User: The target is a winged helix-turn-helix transcriptional regulator from the Bacteroidota/Chlorobiota group.

Target sequence: MPVTKKQPIKKEECTQYMLPLRDALNVLSGKWKIIILLALSMKDYRFKELQGEIDGIAAKMLSKELKELEENELIKRTVYDTMPIAIVYSITPYGKSLENVIEELRKWGLKHRKRIIKPVGGVIF

Starting minibinder: DRERELRREFNRDFDEFERALARLQRAVDRLSESPTRDSLERFERELERFKQALKRLARSFRRLVEYRRARRARRGDDDDDDDDD

Predicted structure:
């Protein structure tokens, strides 16, 4: 059984694995984005409805946050050609996948631990 | 009242989520800069804390929203979507 106290991992390789996680966490940073995503995971909302569900958010801030979430493809803005015109916000399948991201991070951490942290230092008896 | 209690739970869980997110972000940076047993163990602890904080936040938010909807329905306000000015 090979005894490996530590397999050095190149910093660049670790950065490549962690960079997508950093990007995902940065998207969630900010006071309101996670609350907006939680609301939209429950149902589709019009702007005023969504503002009413989120205590204390100003309309200008909600508009900004929705634009950023849409740019990151976490939500979708749909315009219905009705009288009057209806604009509805909904979460995307990508936005819903946050729980899967957490599970994949756990799986990666377990695989990484097996590479770095070995059972008792190669002495089997 | 009941809604105020639910709002307090939500606000507490939101504060915990924000702290857990910040801690996880720092743990990711440490692991990226110095991949060691210590930095990996920190990352795993903070990931688990973040997971639990997110689950609590989602639960308390859902309870608050569902309570508000149920209260509207009991009062006979079936037109809660009629704010289409």
């Amino acid at each position: 059984m090979p005894v490996t106290k530590k397999q050095p991992i190149k910093k660049e390789e670790c950065t490549q694995y962690m960079l997508p996680l950093r990007d995902a966490l940065n998207v969630l940073s900010g006071k309101w984005k996670i609350i907006i995503l939680l609301a939209l995971s429950m149902k589709d909302y019009r702007f005023k409805e969504l503002q009413g569900e989120i205590d204390g958010i100003a309309a200008k801030m909600l508009s900004k946050e929705l634009k950023e979430l849409e740019e990151n493809e976490l939500i979708k803005r749909t315009v219905y050609d009705t009288m009057p015109i209806a604009i509805v916000y909904s979460i995307t399948p990508y936005g819903k996948s946050l729980e899967n991201v957490i599970e994949e991070l756990r799986k990666w951490g377990l695989k990484h631990r097996k590479r770095i942290i070995k059972p008792v230092g190669g002495v089997i008896f | 009242d009941r809604e105020r209690e639910l709002r307090r739970e939500f606000n507490r869980d939101f504060d915990e989520f924000e702290r857990a997110l910040a801690r996880l972000q720092r743990a990711v940076d440490r692991l990226s800069e110095s991949p060691t047993r210590d930095s990996l163990e920190r990352f795993e602890r903070e990931l688990e804390r973040f997971k639990q904080a997110l689950k609590r936040l989602a639960r308390s938010f859902r309870r608050l929203v569902e309570y508000r909807r149920a209260r509207r329905a009991r009062r006979g306000d079936d037109d809660d979507d009629d704010d289409d000015d």

Advisor: All structures and binding changes described here are predictions rather than measurements.

User: What does L54A/F61H/E66V do to the binder?

Advisor: It is predicted to weaken binding greatly. In the binder's second helix, Leu54 rests on target Ile34, Phe61 covers target Ile35, Leu38, Ala39 and Met42, and Glu66 grazes that methionine. The variant cannot be placed reliably, so poorer hydrophobic coverage is only a likely cause.

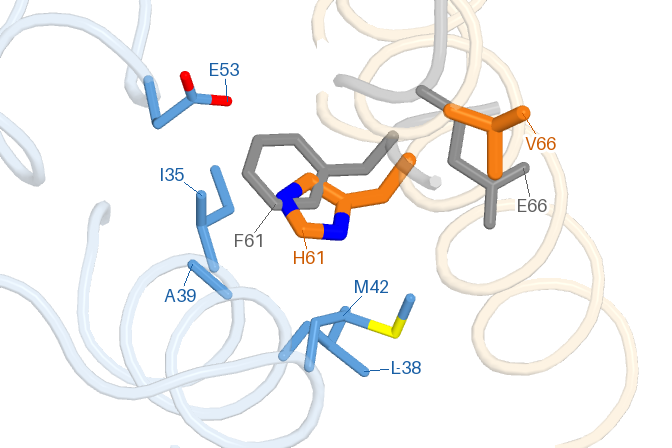
F61H/E66V, with old side chains in gray, new ones in orange, and target Ile35, Leu38, Ala39, Met42 and Glu53 in blue. Each close-up shows one of several predicted models, with close polar atoms joined by dashes; only those that persist from model to model count as bonds in the text.

User: And R7Y/E33W/D85Q?

Advisor: Predicted affinity is essentially unchanged, so the parent sequence stays. In the first helix, binder Tyr7 trades a salt bridge with target Asp55 for packing, while Trp33 leans on target Lys11. The binder's terminal residue 85 has little contact either way.

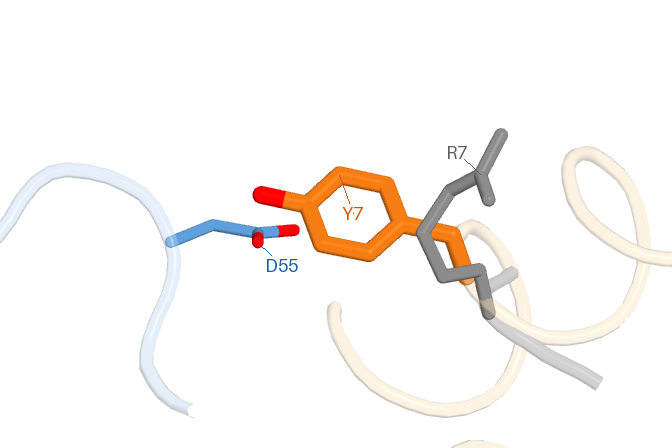
R7Y beside target Asp55.

User: What about F10P/R37I/F61V?

Advisor: Predicted affinity falls sharply. Binder Phe10 and Phe61 originally share target Ile35, while binder Arg37 is peripheral. No dependable complex emerges, but proline probably disrupts the first helix, and valine has less reach than phenylalanine.

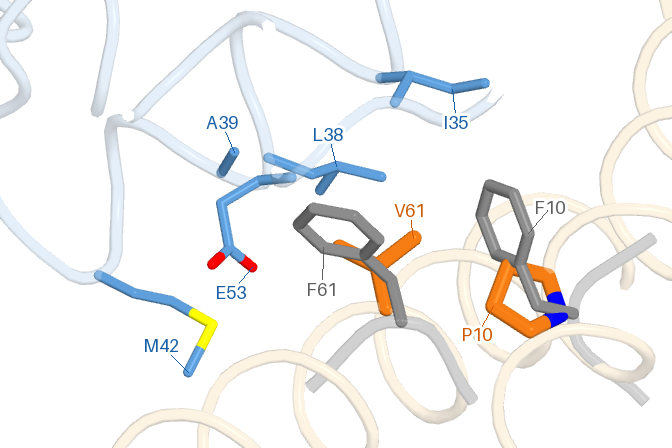
F61V/F10P with target Ile35, Leu38, Ala39 and Met42.

User: How does F17I/E44T/F50S fare?

Advisor: It is computed to be unfavorable. Binder position 17 loosens against target Ile34, position 44 loses its salt bridge to target Arg113, and position 50 leaves target Ile102. Binder Leu54 and Leu57 also come off Ile34, suggesting a wider loss of packing.

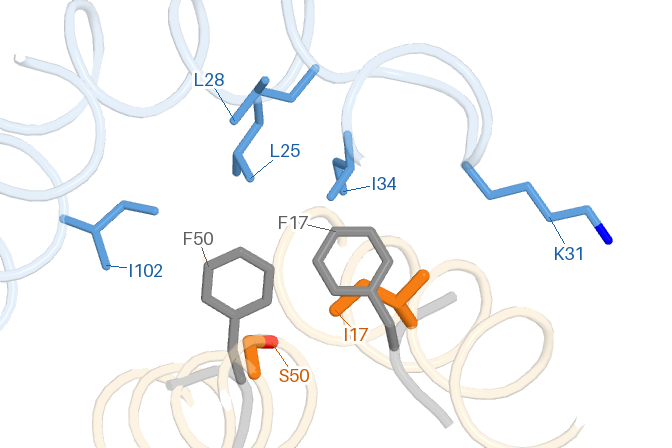
F50S/F17I near target Leu25, Ile34 and Ile102.

User: And F10L/F17N/L54T?

Advisor: Predicted affinity holds about level. Binder Leu10 and Thr54 only brush target Ile35 and Ile34, where their predecessors packed, while binder Asn17 stays against Ile34. New contacts, including binder Phe14 with target Trp32, may compensate. The parent sequence is still the starting one.

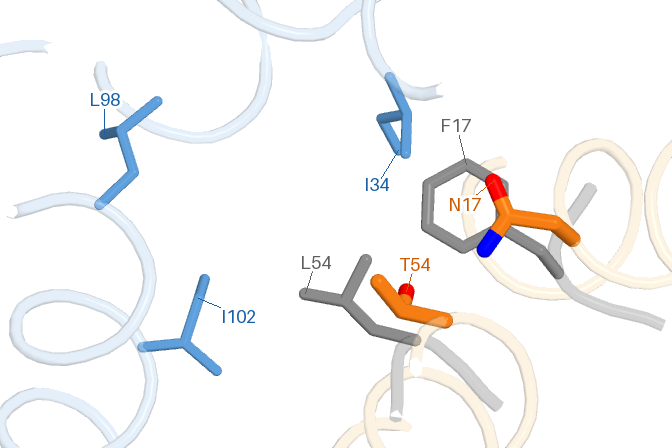
L54T/F17N with target Ile34, Leu98 and Ile102.

User: What happens with R7K/L31M/K51G?

Advisor: This round is predicted to strengthen binding, and it becomes the parent sequence. Binder Lys7 keeps the salt bridge to target Asp55, Met31 stays on target Cys14 and Met18, and Gly51 largely releases target Ile102. Binder Gln25 gains a hydrogen bond to target Ser29. Flexible methionine may let the first helix settle better, but no replacement is tested alone.

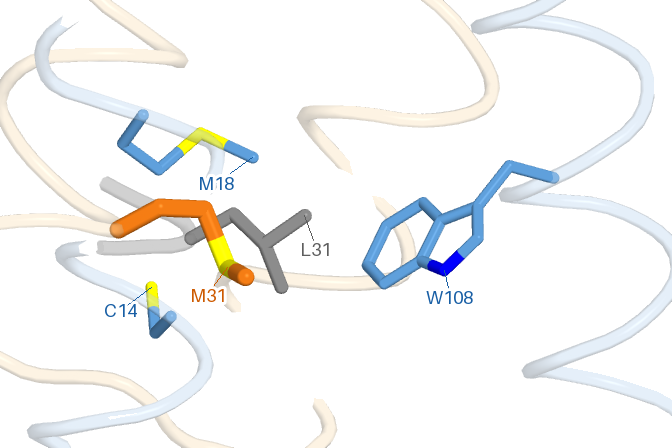
L31M with target Cys14, Met18 and Trp108.

User: From there, E18L/F61I/R62N?

Advisor: Predicted affinity is far lower. In the parent sequence, Glu18 skims target Lys31, and both Phe61 and Arg62 lie against target Met42. The variant's placement is uncertain, though branched isoleucine may substitute poorly for a broad ring.

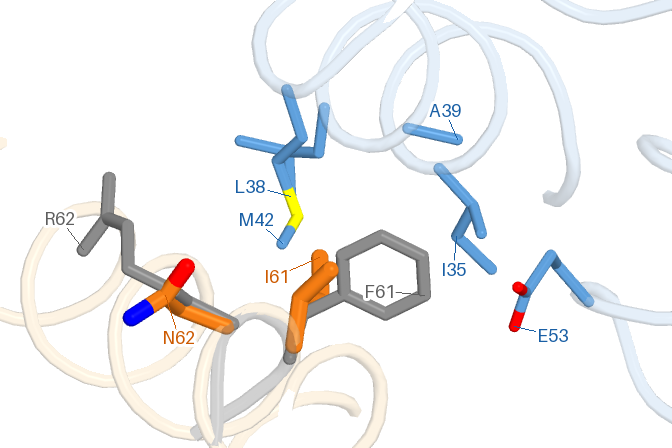
F61I/R62N, overlaid on the earlier design's pose, with target Ile35, Leu38 and Met42.

User: And P35F/A58V/E66I?

Advisor: It is computed to be strongly unfavorable. In the binder's loop, Phe35 keeps target Ile9 and Cys14 but loses target Lys11. Binder Val58 gains packing on target Leu38, and Ile66 remains marginal. Binder Gln25, Val28 and Met31 each lose a contact, so removing the rigid proline may shift the first helix.

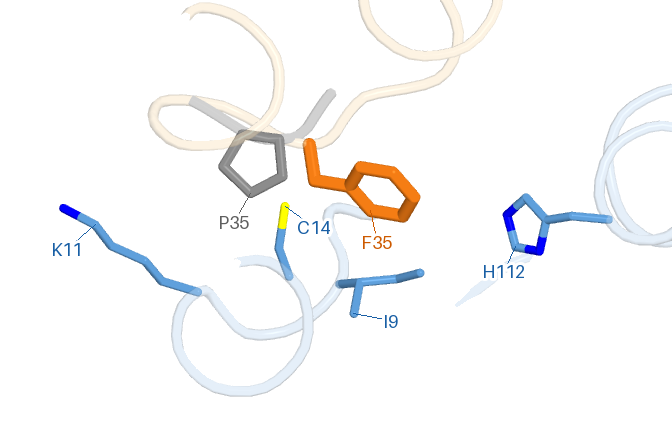
P35F among target Ile9, Lys11 and Cys14.

User: What does E16D/S32L/E44Q do?

Advisor: Predicted affinity rises, making this the new parent sequence. Where binder Ser32 made only glancing contact, Leu32 nestles among target Thr15, Met18, Leu19 and Arg22, plausibly filling a largely hydrophobic patch. Binder Gln44 keeps glutamate's packing on target Gly109 and Arg113 and adds hydrogen bonds to both; unlike a carboxylate, its amide can donate to the glycine's backbone. Binder position 16 stays off the interface. The credit cannot be divided.

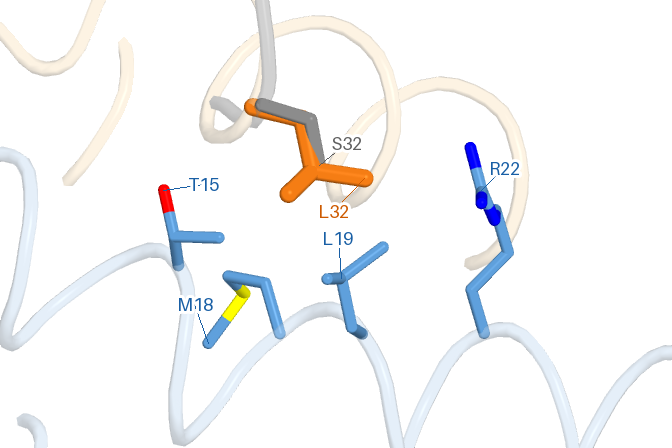
S32L with target Thr15, Met18, Leu19 and Arg22.

User: How about L40Q/Q44Y/F61Q?

Advisor: It is predicted to weaken binding. Binder position 40 moves from target His112 and Arg113 to target Pro8, and binder Tyr44 packs elsewhere without the amide's hydrogen bonds. Binder Gln61 hydrogen-bonds to the backbone of target Ile35 but leaves the rest of that hydrophobic patch.

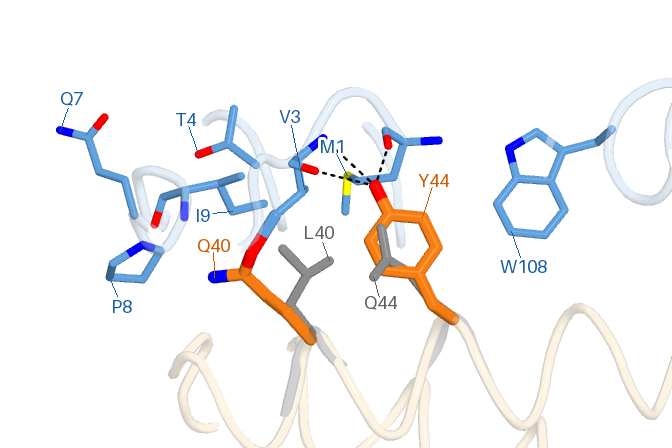
Q44Y/L40Q, with the old binder overlaid on the new pose, near target Val3, Pro8 and Trp108.

User: And L40P/F50L/F61L?

Advisor: Predicted affinity falls steeply. Binder Pro40 loses target contact and may distort the second helix. Binder Leu50 gives up target Ile102 and scarcely reaches target Leu25, while binder Leu61 misses target Ile35.

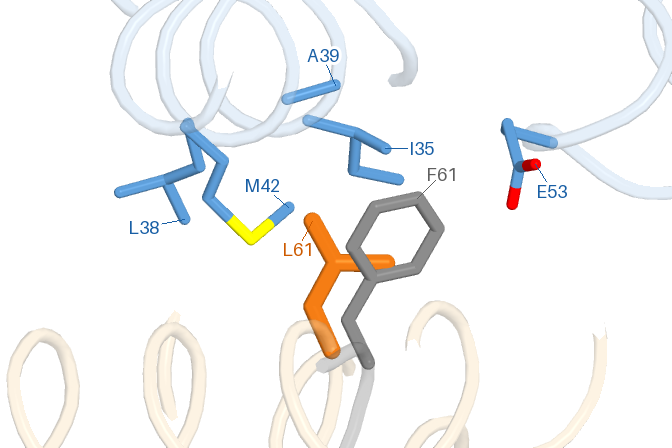
F61L beside target Ile35, Leu38, Ala39 and Met42.

User: What about L40K/E48D/F61L?

Advisor: The round is computed to be unfavorable. Binder Lys40 leaves target His112 and Arg113 for target Phe125, perhaps repelled by the arginine. Binder Leu61 retains only target Leu38 and Met42, and binder Asp48 loses a faint contact with target Arg106. Binder Gln44 also detaches from target Gly109.

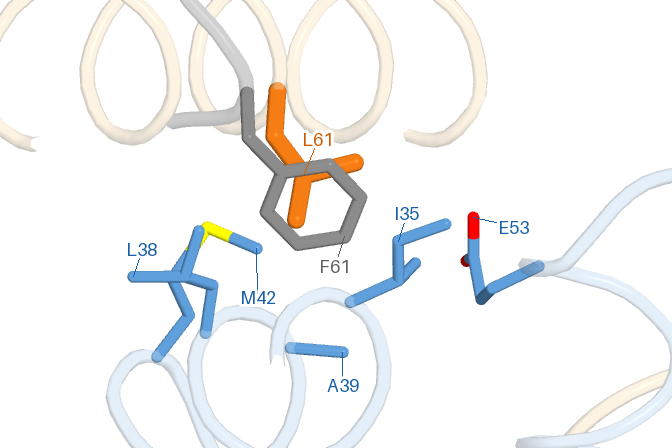
F61L with target Ile35, Leu38, Ala39, Met42 and Glu53.

User: And R37V/L40Y/R62M?

Advisor: Predicted affinity is lower. Binder Val37 no longer reaches target Ile117, while Met62 preserves contact with target Met42. Binder Tyr40 keeps leucine's partners and hydrogen-bonds to the backbone of target Gly109, but binder Gln44 loses its own bond there, suggesting competition for space.

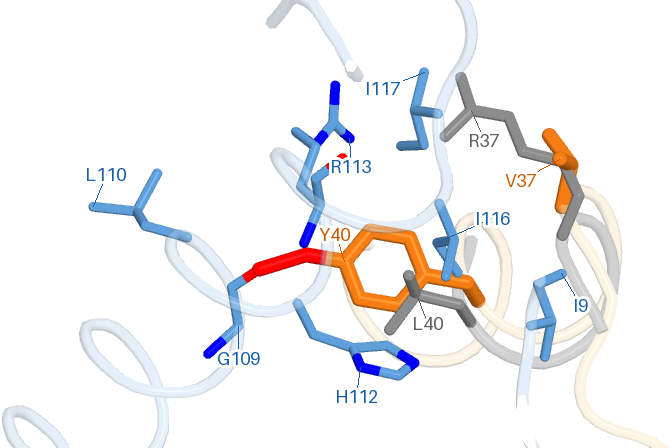
L40Y/R37V near target Gly109, His112, Arg113 and Ile117.

User: How does L32Y/R37K/R62H compare?

Advisor: It is predicted to weaken binding. Binder Tyr32 keeps target Thr15 and makes a backbone hydrogen bond to target Lys11, but loses target Met18, Leu19 and Arg22; the ring may be too bulky there. Binder Lys37 only grazes target Ile117, and His62 still meets target Met42.

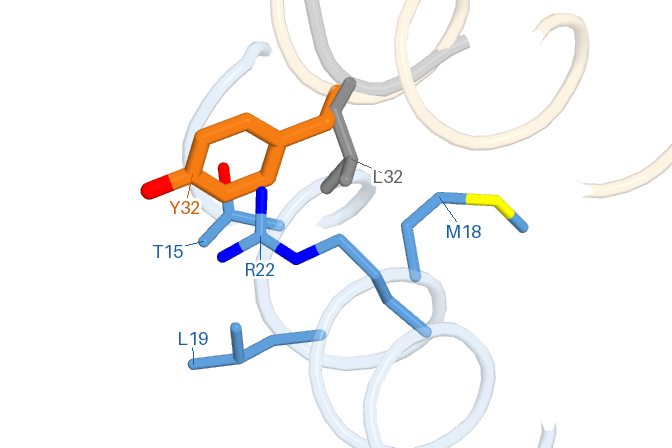
L32Y with target Thr15, Met18, Leu19 and Arg22.

User: And L40R/F50M/R72N?

Advisor: Predicted affinity falls. Binder Arg40 exchanges target His112 and Arg113 for target Ile9, Met50 keeps target Ile102 but loses target Leu25, and Asn72 forfeits a salt bridge with target Glu53. Binder Gln44 again lets go of target Gly109.

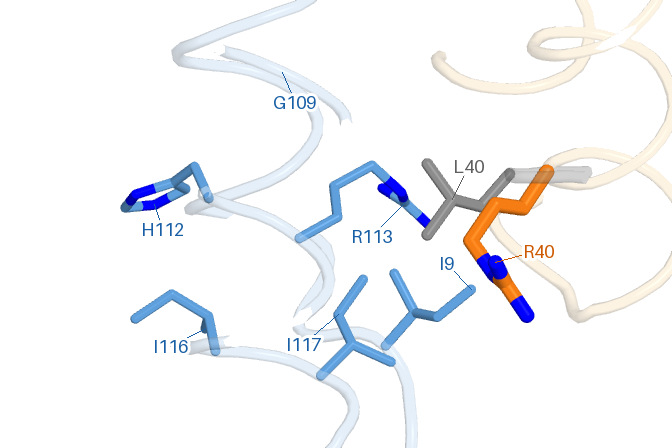
L40R near target Ile9, His112 and Arg113.

User: What about V28W/R37E/F61W?

Advisor: It is computed to be highly unfavorable. In the parent sequence, Val28 fits among target Met18, Leu21 and Arg22, Arg37 touches target Ile117, and Phe61 spans the patch around target Leu38. The tryptophans may overfill their sites, though there is no trustworthy pose to confirm it.

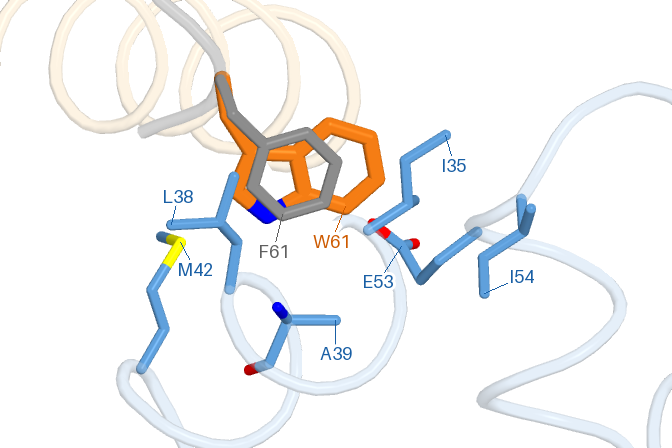
F61W with target Ile35, Leu38, Ala39 and Met42.

User: And F17E/F61R/R62N?

Advisor: Predicted affinity is much lower. Binder Arg61 gains a hydrogen bond to target Tyr45 and a salt bridge to target Glu53, but abandons target Leu38 and Met42. Binder Asn62 hardly reaches that methionine, and Glu17 puts a charge where a ring met target Ile34. The polar gains apparently do not repay the lost hydrophobic contact.

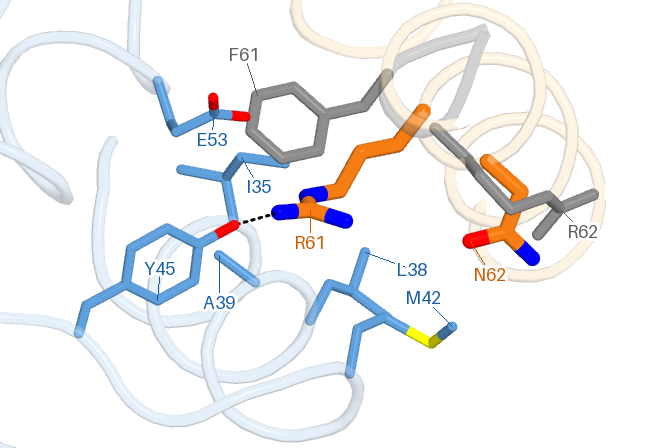
F61R/R62N with target Leu38, Met42, Tyr45 and Glu53.

User: Which design is best overall, and what does this target want?

Advisor: The predictions favor the design carrying R7K/L31M/K51G and E16D/S32L/E44Q.

Final sequence: DRERELKREFNRDFDDFERALARLQRAVDRMLESPTRDSLERFQRELERFGQALKRLARSFRRLVEYRRARRARRGDDDDDDDDD

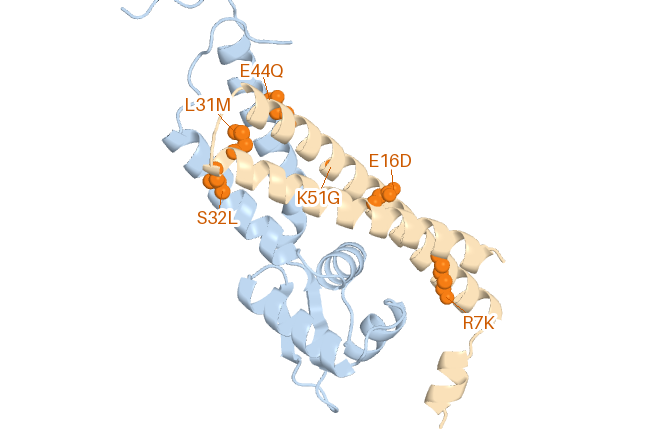
The final complex, with the target in pale blue, the binder in pale orange, and side chains that differ from the start as orange spheres.

They favor a long hydrophobic face across two helices. That means binder Phe61 over target Ile35, Leu38, Ala39 and Met42; binder Phe50 against target Leu25 and Ile102; and moderately sized binder Val28, Met31 and Leu32 around target Met18. Binder Leu40 suits target His112 and Arg113, beside an amide at binder position 44 that bonds to target Gly109. At the edge, positive binder residues 7, 68 and 72 pair with target Asp55 and Glu53.

The predictions disfavor proline within the helices, losing the loop's Pro35, and bulky rings at binder positions 28 and 32. Every round replacing binder Leu40, Phe50 or Phe61 has lower predicted affinity, whereas positions 10, 17 and 54 tolerate some smaller side chains. Because the replacements always come in groups, these preferences remain inferences.